Substitutions in a nanobody against an HTH-like domain protein

The target is an HTH-like domain-containing protein from Rhodobacterales: MTADDLGRILRAEYDKAEQRQKAVAVVCFGIKYAQQLKSQSVAAVSACADIGKWAPQISLGVNLAEHVELKKP

Our starting binder is this nanobody, numbered sequentially along its chain: EVQLVESGGGLVQPGGSLTLSCAASGSIFSIHVMAWYRQAPGKKRELVAEITDGRSANYMDSVKGRFTISRDNAKNSVYLQMNSLRAEDTAVYYCAAFADIEPGTLTKHWGQGTLVTVSS

This is the structural model for those sequences.
């Protein structure tokens, strides 16, 4: 699993989200995939997704993963 | 175990058409993205087209207008309609799926490849 692979998924989640939910989607991505993101450059993942500068929001999600869980769908 | 089974490759003349198909099977929680890659001899494998579970599609520049990717989420299948084929499209085409087998565990899966040859 590479930064490019994770960036592809981030882009997919970002594109599906409603405009007012874009930042939420990025933070939730960080929470959801925190373990896999820890072995990656968050900046590289953000760059591969090509959706703008979201590295801080990804990092926030990774840090939140120790404190929160995502609701079940 | 997730398996991808490709079909539809073959020999076709320039200007011709082919449809590639790929079906995913096995224990899958969700498939986020399905894609087609290709690799010509001596070249790096390159993304040809991809499609999300919301059916948003992206294409490499050289195939835009000629190739169409589509997806049947109920069958976990992806298709590539290839029209106006050129010699430069000759390659082994690989199906890929980016899926969670469990929530929060993203995995990447590859098919075996199917050869497309565009020749007079």
């Amino acid at each position: 699993m590479t930064a490019d692979d994770l960036g592809r998924i981030l882009r997919a989640e970002y594109d599906k989200a409603e405009q007012r939910q874009k930042a939420v989607a990025v933070v939730c991505f960080g929470i959801k995939y925190a373990q896999q993101l820890k072995s990656q450059s968050v900046a590289a993942v953000s760059a591969c997704a090509d959706i703008g500068k979201w590295a801080p929001q990804i990092s926030l999600g990774v840090n939140l993963a120790e404190h929160v869980e995502l609701k079940k769908p | 175990e997730v398996q991808l089974v490709e079909s539809g490759g073959g020999l076709v003349q320039p200007g011709g058409s082919l449809t590639l198909s790929c079906a995913a099977s096995g224990s899958i929680f969700s498939i986020h993205v399905m894609a087609w890659y290709r690799q010509a001899p001596g070249k790096k494998r390159e993304l040809v087209a991809e499609i999300t579970d919301g059916r948003s599609a992206n294409y490499m520049d050289s195939v835009k207008g000629r190739f169409t990717i589509s997806r049947d989420n109920a069958k976990n299948s992806v298709y590539l309609q290839m029209n106006s084929l050129r010699a430069e499209d000759t390659a082994v085409y690989y199906c890929a799926a980016f899926a969670d087998i469990e929530p929060g565990t993203l995995t990447k899966h590859w098919g075996q490849g199917t050869l497309v040859t565009v020749s007079s």

Every structure we discuss, and every gain, loss or lack of change, is computed rather than measured.

1. We begin by changing the binder's Gly54 to Tyr in CDR2 and Thr105 to His in CDR3. The glycine only grazes target Lys16, and the threonine brushes target Tyr33 and Gln36. Predicted binding is greatly improved, and this becomes the baseline, the design we build on. Tyr54 lies against target Ala12 and Lys16 and hydrogen-bonds to the Ala12 backbone, while His105 stays peripheral. Binder Thr52 and Asp53 give up contacts with Ala12 and Lys16. The ring probably covers surface that glycine cannot reach, though neither substitution is tested alone.

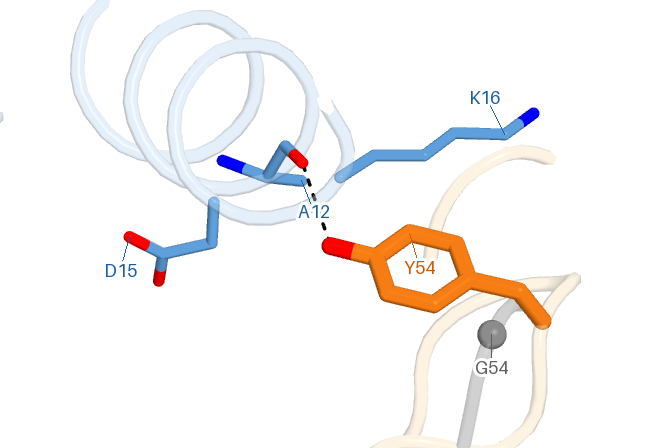
Gly54 to Tyr, with the old residue in gray, the new one in orange, and target Ala12, Asp15 and Lys16 in blue. In every panel, a dashed line is a polar contact in that particular model; a bond that most other predictions lack is treated as absent in the text.

2. Next we take Tyr54 to Ile and Leu106 to Val. The tyrosine covers target Ala12 and Lys16; the leucine nestles among target Met1, Leu6, Ile9 and Tyr33, with a backbone hydrogen bond to Gln36. There is a large predicted loss, so the baseline stands. The variant cannot be placed reliably, leaving no new contacts to inspect. Smaller, beta-branched side chains may fill these sites poorly.

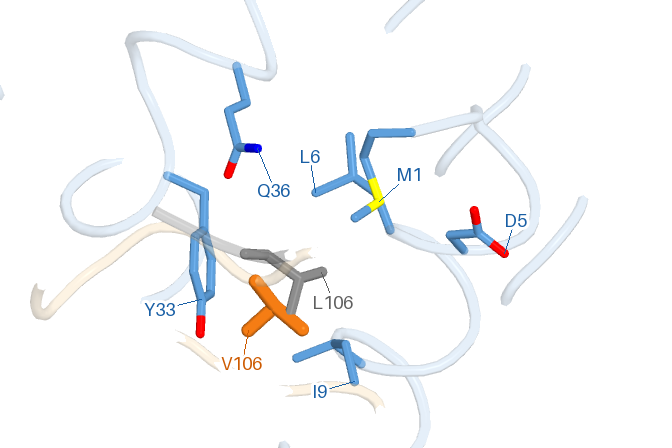
Leu106 to Val, laid onto the baseline pose, with target Met1, Leu6, Ile9 and Tyr33.

3. Now Ser30 goes to Arg in CDR1 and Gly104 to Tyr in CDR3. The serine has no steady partner, and the glycine skims target Lys32, Tyr33 and Gln36. The predicted effect is positive, and both substitutions join the baseline. Arg30 forms a salt bridge with target Glu13, though near the like charges of Lys16 and Lys32. Tyr104 rests against target Lys32 and Tyr33. Together, the new charge pair and aromatic surface seem to outweigh the loss of binder Asp100's salt bridge to Lys32.

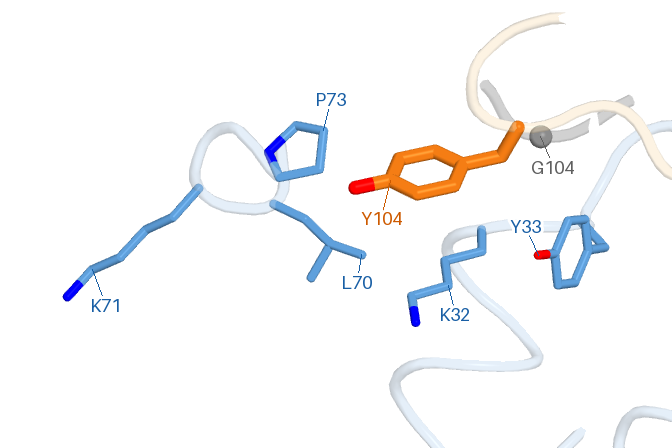
Gly104 to Tyr, with target Lys32, Tyr33 and Leu70.

4. We change Ser56 to Arg in CDR2 and Phe98 to Trp in CDR3. The serine makes no lasting contact, whereas the phenylalanine lies over the target's helical Asp5, Arg8 and Ile9. We get a predicted gain and carry both forward. Arg56 makes a salt bridge with target Asp15. Trp98 keeps the old ring's contacts and adds a hydrogen bond to Asp5, which an indole can donate and a phenyl ring cannot. Either pairing with a target carboxylate could account for the gain.

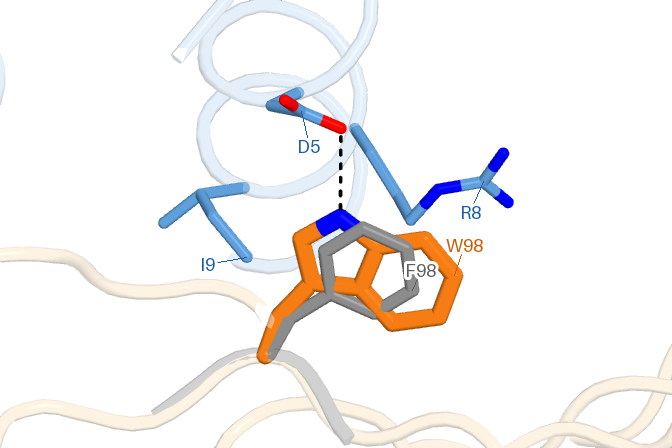
Phe98 to Trp, with target Asp5, Arg8 and Ile9.

5. Within CDR2, we try Thr52 to Val and Tyr54 to Leu. The threonine just reaches target Ala12, while the tyrosine now hydrogen-bonds to the backbones of both Ala12 and Lys16. Predicted binding is sharply reduced, and we keep neither. Val52 settles against Ala12, but Leu54 finds no steady partner. A small nonpolar contact probably cannot replace the tyrosine's ring and hydrogen bonds.

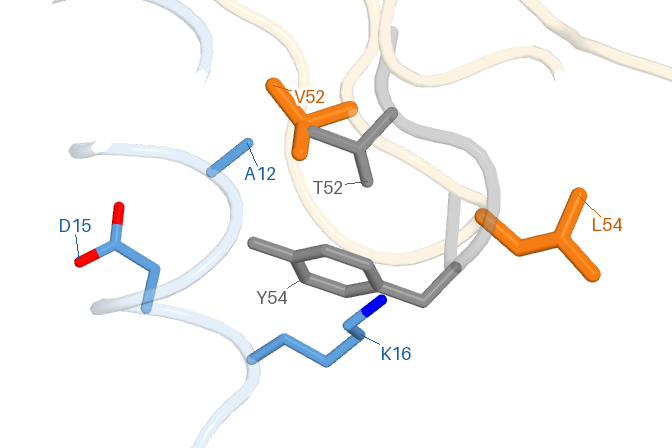
Thr52 to Val and Tyr54 to Leu, with target Ala12, Asp15 and Lys16.

6. This trial pairs Tyr54 to His with Asp100 to Gly. The tyrosine holds target Ala12 and Lys16, and the CDR3 aspartate touches and hydrogen-bonds to target Tyr33. The predicted effect is strongly negative, leaving the baseline in place. No dependable structure of the complex emerges. Histidine may be too short to make tyrosine's bonds, and glycine removes a side chain while possibly loosening the loop.

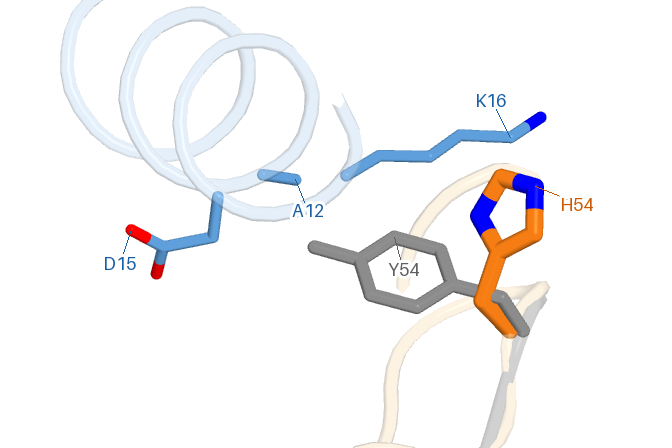
Tyr54 to His, laid onto the baseline pose, with target Ala12, Asp15 and Lys16.

7. Consider Thr52 to Ile with Thr107 to Tyr in CDR3. These threonines make only glancing contact, with target Ala12 and Met1 respectively. The pair brings a large predicted loss and is dropped. Ile52 presses against Ala12, while Tyr107 remains marginal. Binder Tyr54 loses its hold on Ala12 and its hydrogen bond to target Lys16, suggesting that the bulkier residue at 52 may displace a more useful neighbor.

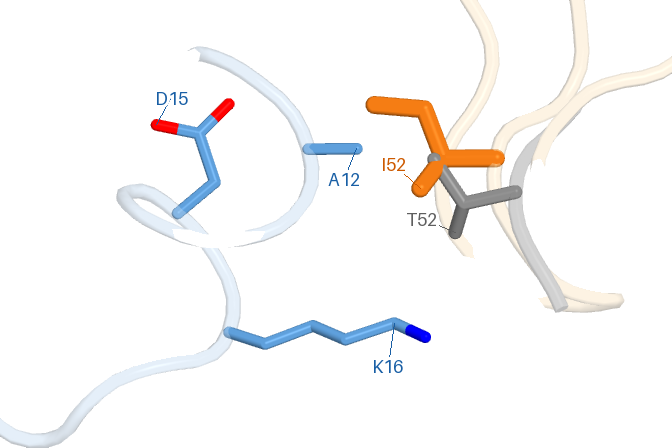
Thr52 to Ile, with target Ala12, Asp15 and Lys16.

8. We turn to His32 to Tyr in CDR1 and Leu106 to Ile. The histidine touches target Ile9 and hydrogen-bonds to Tyr33; the leucine fills the target's hydrophobic patch of Met1, Leu6, Ile9 and Tyr33. Predicted binding falls far below the baseline. Tyr32 keeps the histidine's contacts and adds target Glu13, but Ile106 misses Leu6, and binder Tyr37 loses its hydrogen bond to target Arg8. Altered shape may shift the fit, though these modest changes do not fully explain the loss.

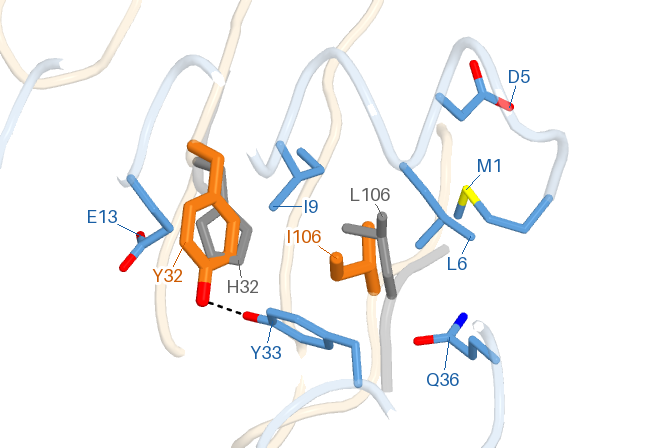
His32 to Tyr and Leu106 to Ile, with target Met1, Leu6, Ile9, Glu13 and Tyr33.

9. Here Leu106 goes to Asn and Thr107 to Tyr. The leucine occupies that hydrophobic patch, with the threonine at its edge by target Met1. The predicted effect is strongly negative, so neither stays. Asn106 keeps the backbone bond to target Gln36 but loses Leu6 and Tyr33, and Tyr107 has no stable contact. Binder Tyr54 also comes away from target Ala12. A polar amide probably suits the greasy patch poorly.

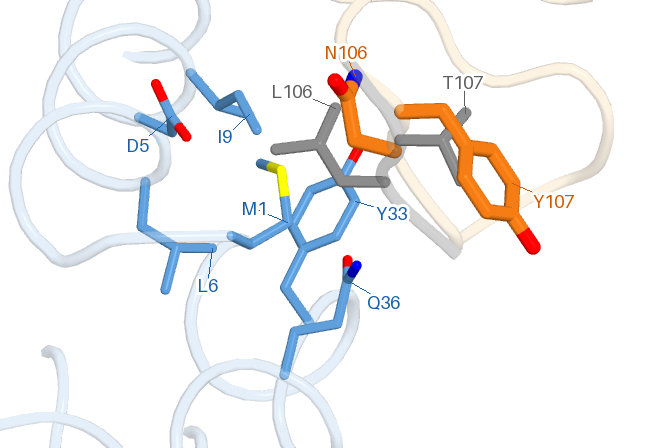
Leu106 to Asn and Thr107 to Tyr, with target Met1, Leu6, Ile9, Tyr33 and Gln36.

10. Our next substitutions are Val33 to Trp in CDR1 and Tyr104 to Asn. The valine sits against target Arg8, and the tyrosine spans target Lys32, Tyr33 and, in this baseline, Leu70. Predicted binding is greatly reduced, and we discard both. The binder's position is uncertain, so we can only infer that tryptophan crowds Arg8, that asparagine covers too little surface, or both.

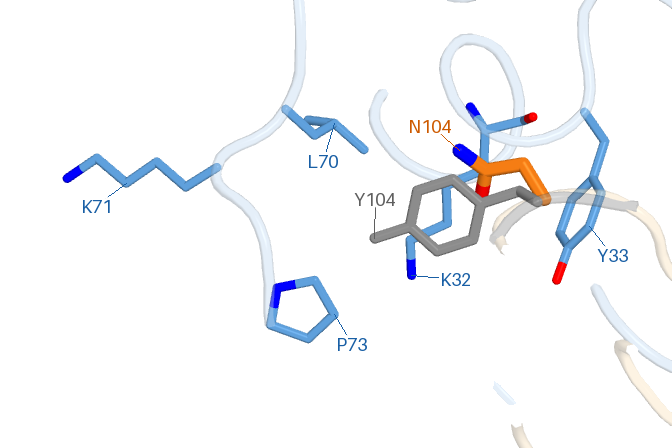
Tyr104 to Asn, laid onto the baseline pose, with target Lys32, Tyr33 and Leu70.

11. Now take Tyr54 to Leu and Tyr104 to Arg. One ring meets target Ala12 and Lys16, the other target Lys32, Tyr33 and Leu70. A large predicted loss follows, and the tyrosines stay. Leu54 retains only Lys16, and Arg104 only Lys32. Binder Asp53 and Asp100 regain salt bridges to those lysines, which apparently cannot make up for the rings' broader contact.

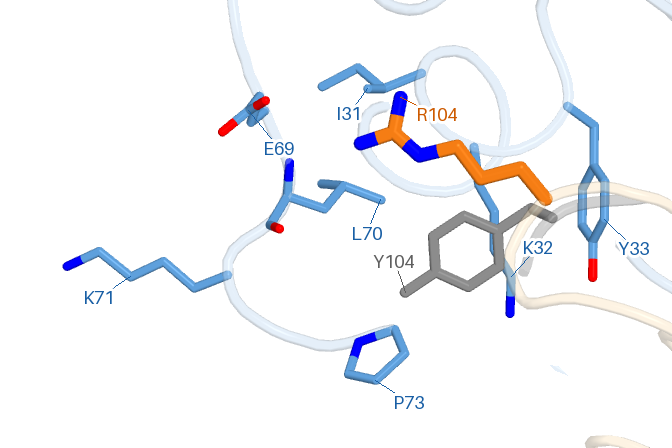
Tyr104 to Arg, with target Lys32, Tyr33 and Leu70.

12. We try Phe29 to Tyr in CDR1 with Leu106 to Thr. The phenylalanine touches Pro73 in a target loop, and the leucine reaches across the hydrophobic patch to target Leu6. Relative to the baseline, predicted binding is much reduced. Tyr29 keeps Pro73. Thr106 gains a hydrogen bond to target Tyr33 but loses Leu6 and the backbone bond to Gln36, while binder Tyr54 loses its hydrogen bonds. The shorter, more polar residue at 106 is the likelier cause, though it is not isolated.

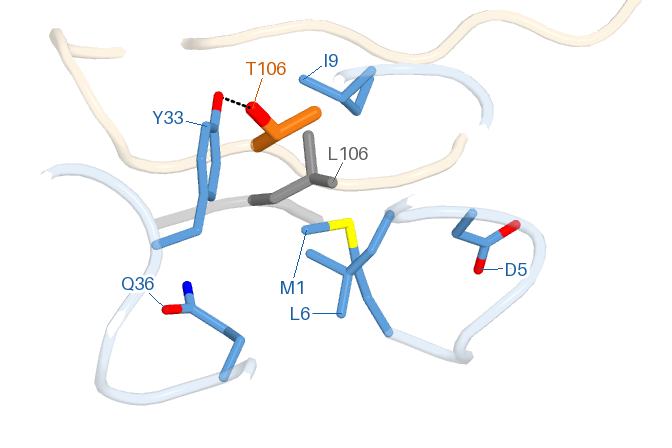
Leu106 to Thr, with target Met1, Leu6, Ile9, Tyr33 and Gln36.

13. In CDR3, we change Tyr104 to Trp and Leu106 to Asn. Both old residues touch target Tyr33, the tyrosine beside Lys32 and Leu70, the leucine within the hydrophobic patch. The predicted effect is strongly negative, and the baseline holds. Trp104 keeps the tyrosine's partners and adds target Pro73, but Asn106 again loses Leu6 and Tyr33. The thinner hydrophobic contact may be responsible, so we cannot judge the tryptophan by itself.

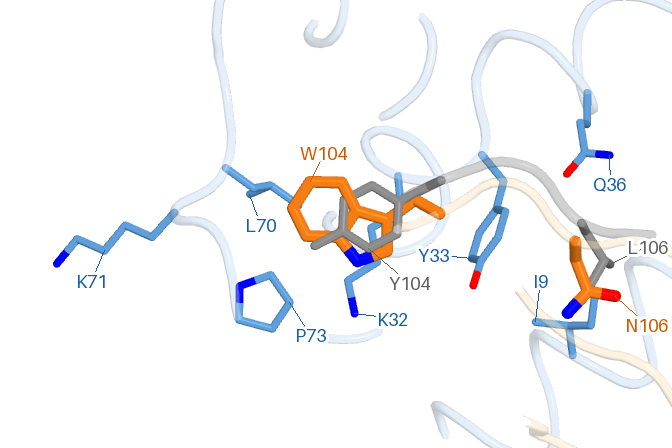
Tyr104 to Trp and Leu106 to Asn, with target Ile9, Lys32, Tyr33, Leu70 and Pro73.

14. Next come Glu50 to Tyr in CDR2 and Leu106 to Thr. The glutamate forms salt bridges with target Arg8 and Arg11, while the leucine contacts target Met1, Leu6, Ile9 and Tyr33. We see a large predicted loss and keep neither. The modelling settles on no trustworthy arrangement. Plausibly, removing the arginines' countercharge compounds a poorer fit at 106.

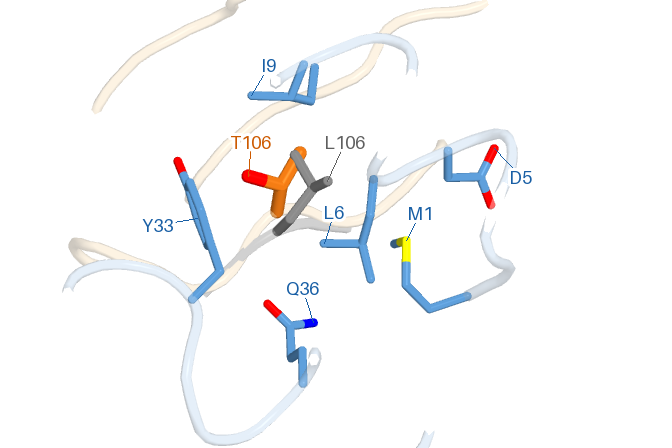
Leu106 to Thr, laid onto the baseline pose, with target Met1, Leu6, Ile9 and Tyr33.

15. This trial takes Glu50 to Lys and Trp98 to Arg. The glutamate pairs with target Arg8 and Arg11, and the tryptophan covers target Asp5, Arg8 and Ile9. Predicted binding drops steeply, so the baseline remains. We have no reliable view of the new contacts, but both substitutions put positive charge where the binder faced Arg8, making repulsion a reasonable guess.

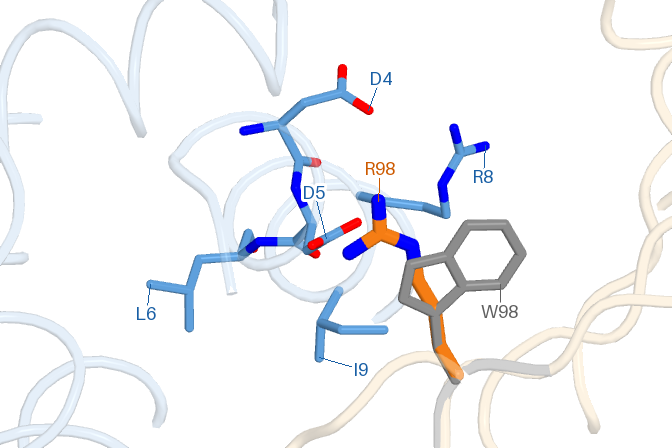
Trp98 to Arg, laid onto the baseline pose, with target Asp5, Arg8 and Ile9.

16. In CDR1, Arg30 goes to His and Val33 to Asp. The arginine pairs with target Glu13, and the valine leans on target Arg8. The result is a large predicted loss, and both are set aside. Asp33 gains a salt bridge to Arg8, but binder Tyr37 loses its hydrogen bond to that residue, and His30 has no lasting partner. The new charge pair may not repay those losses and the cost of stripping water from a carboxylate.

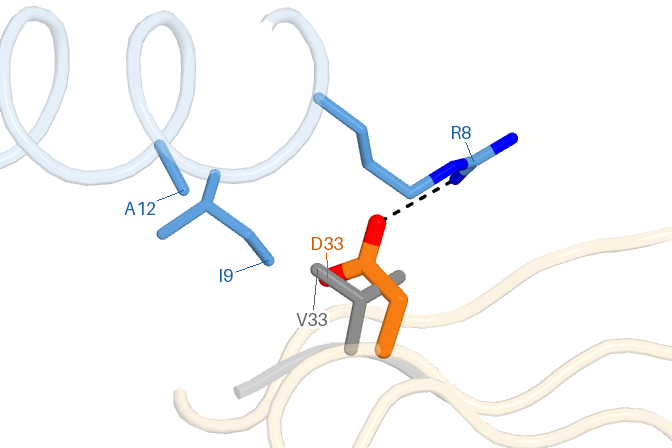
Val33 to Asp, with target Arg8, Ile9 and Ala12.

17. We change His105 to Thr, its starting identity, and Leu106 to Ala. The histidine lightly touches target Tyr33 and Gln36, and the leucine fills the hydrophobic patch. The predicted effect is strongly negative, and neither is kept. Thr105 stays peripheral, while Ala106 retains only Tyr33 and the backbone bond to Gln36. Losing target Met1, Leu6 and Ile9 is a likely reason, along with binder Tyr54 slipping off target Ala12.

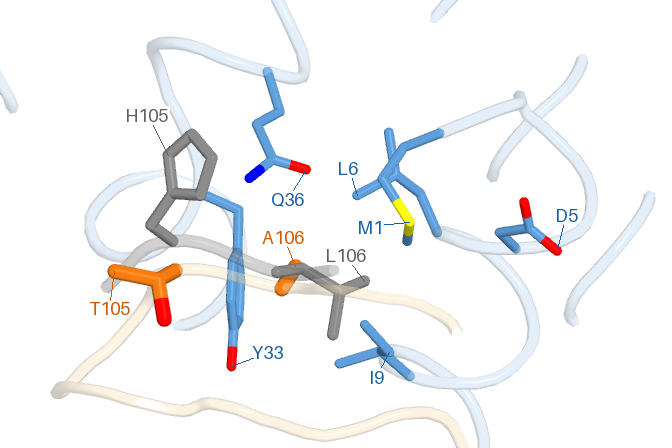
His105 to Thr and Leu106 to Ala, with target Met1, Leu6, Ile9, Tyr33 and Gln36.

The best design is therefore the one from trial 4, with predicted binding greatly improved over the start and a confidently modelled interface. It carries Ser30 to Arg, Gly54 to Tyr, Ser56 to Arg, Phe98 to Trp, Gly104 to Tyr and Thr105 to His.

Here is its sequence: EVQLVESGGGLVQPGGSLTLSCAASGSIFRIHVMAWYRQAPGKKRELVAEITDYRRANYMDSVKGRFTISRDNAKNSVYLQMNSLRAEDTAVYYCAAWADIEPYHLTKHWGQGTLVTVSS

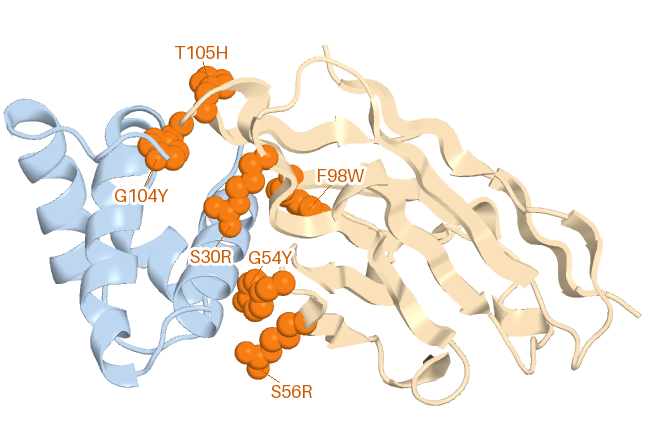
The final complex, with the target in pale blue, the binder in pale orange and the side chains that differ from the start as orange spheres.

So what does this target want? Because the substitutions come in pairs, each position's role is an inference. The predictions favor leucine at binder position 106, fitted against target Met1, Leu6, Ile9 and Tyr33. They also favor broad aromatic side chains: Tyr54 bonding to the target backbone at Ala12 and Lys16, Trp98 over target Asp5, Arg8 and Ile9, and Tyr104 against target Lys32, Tyr33 and Leu70. Around these they favor complementary charges, with binder Glu50 facing target Arg8 and Arg11, and binder Arg30 and Arg56 facing target Glu13 and Asp15.

The predictions disfavor designs with a shorter, polar or beta-branched residue at binder position 106, anything tried in place of Tyr54 or Glu50, a nonpolar replacement for Thr52, or bulk or negative charge in place of Val33. A new contact is a poor guide by itself, since several variants gain one while loosening Tyr54, and their predicted binding falls.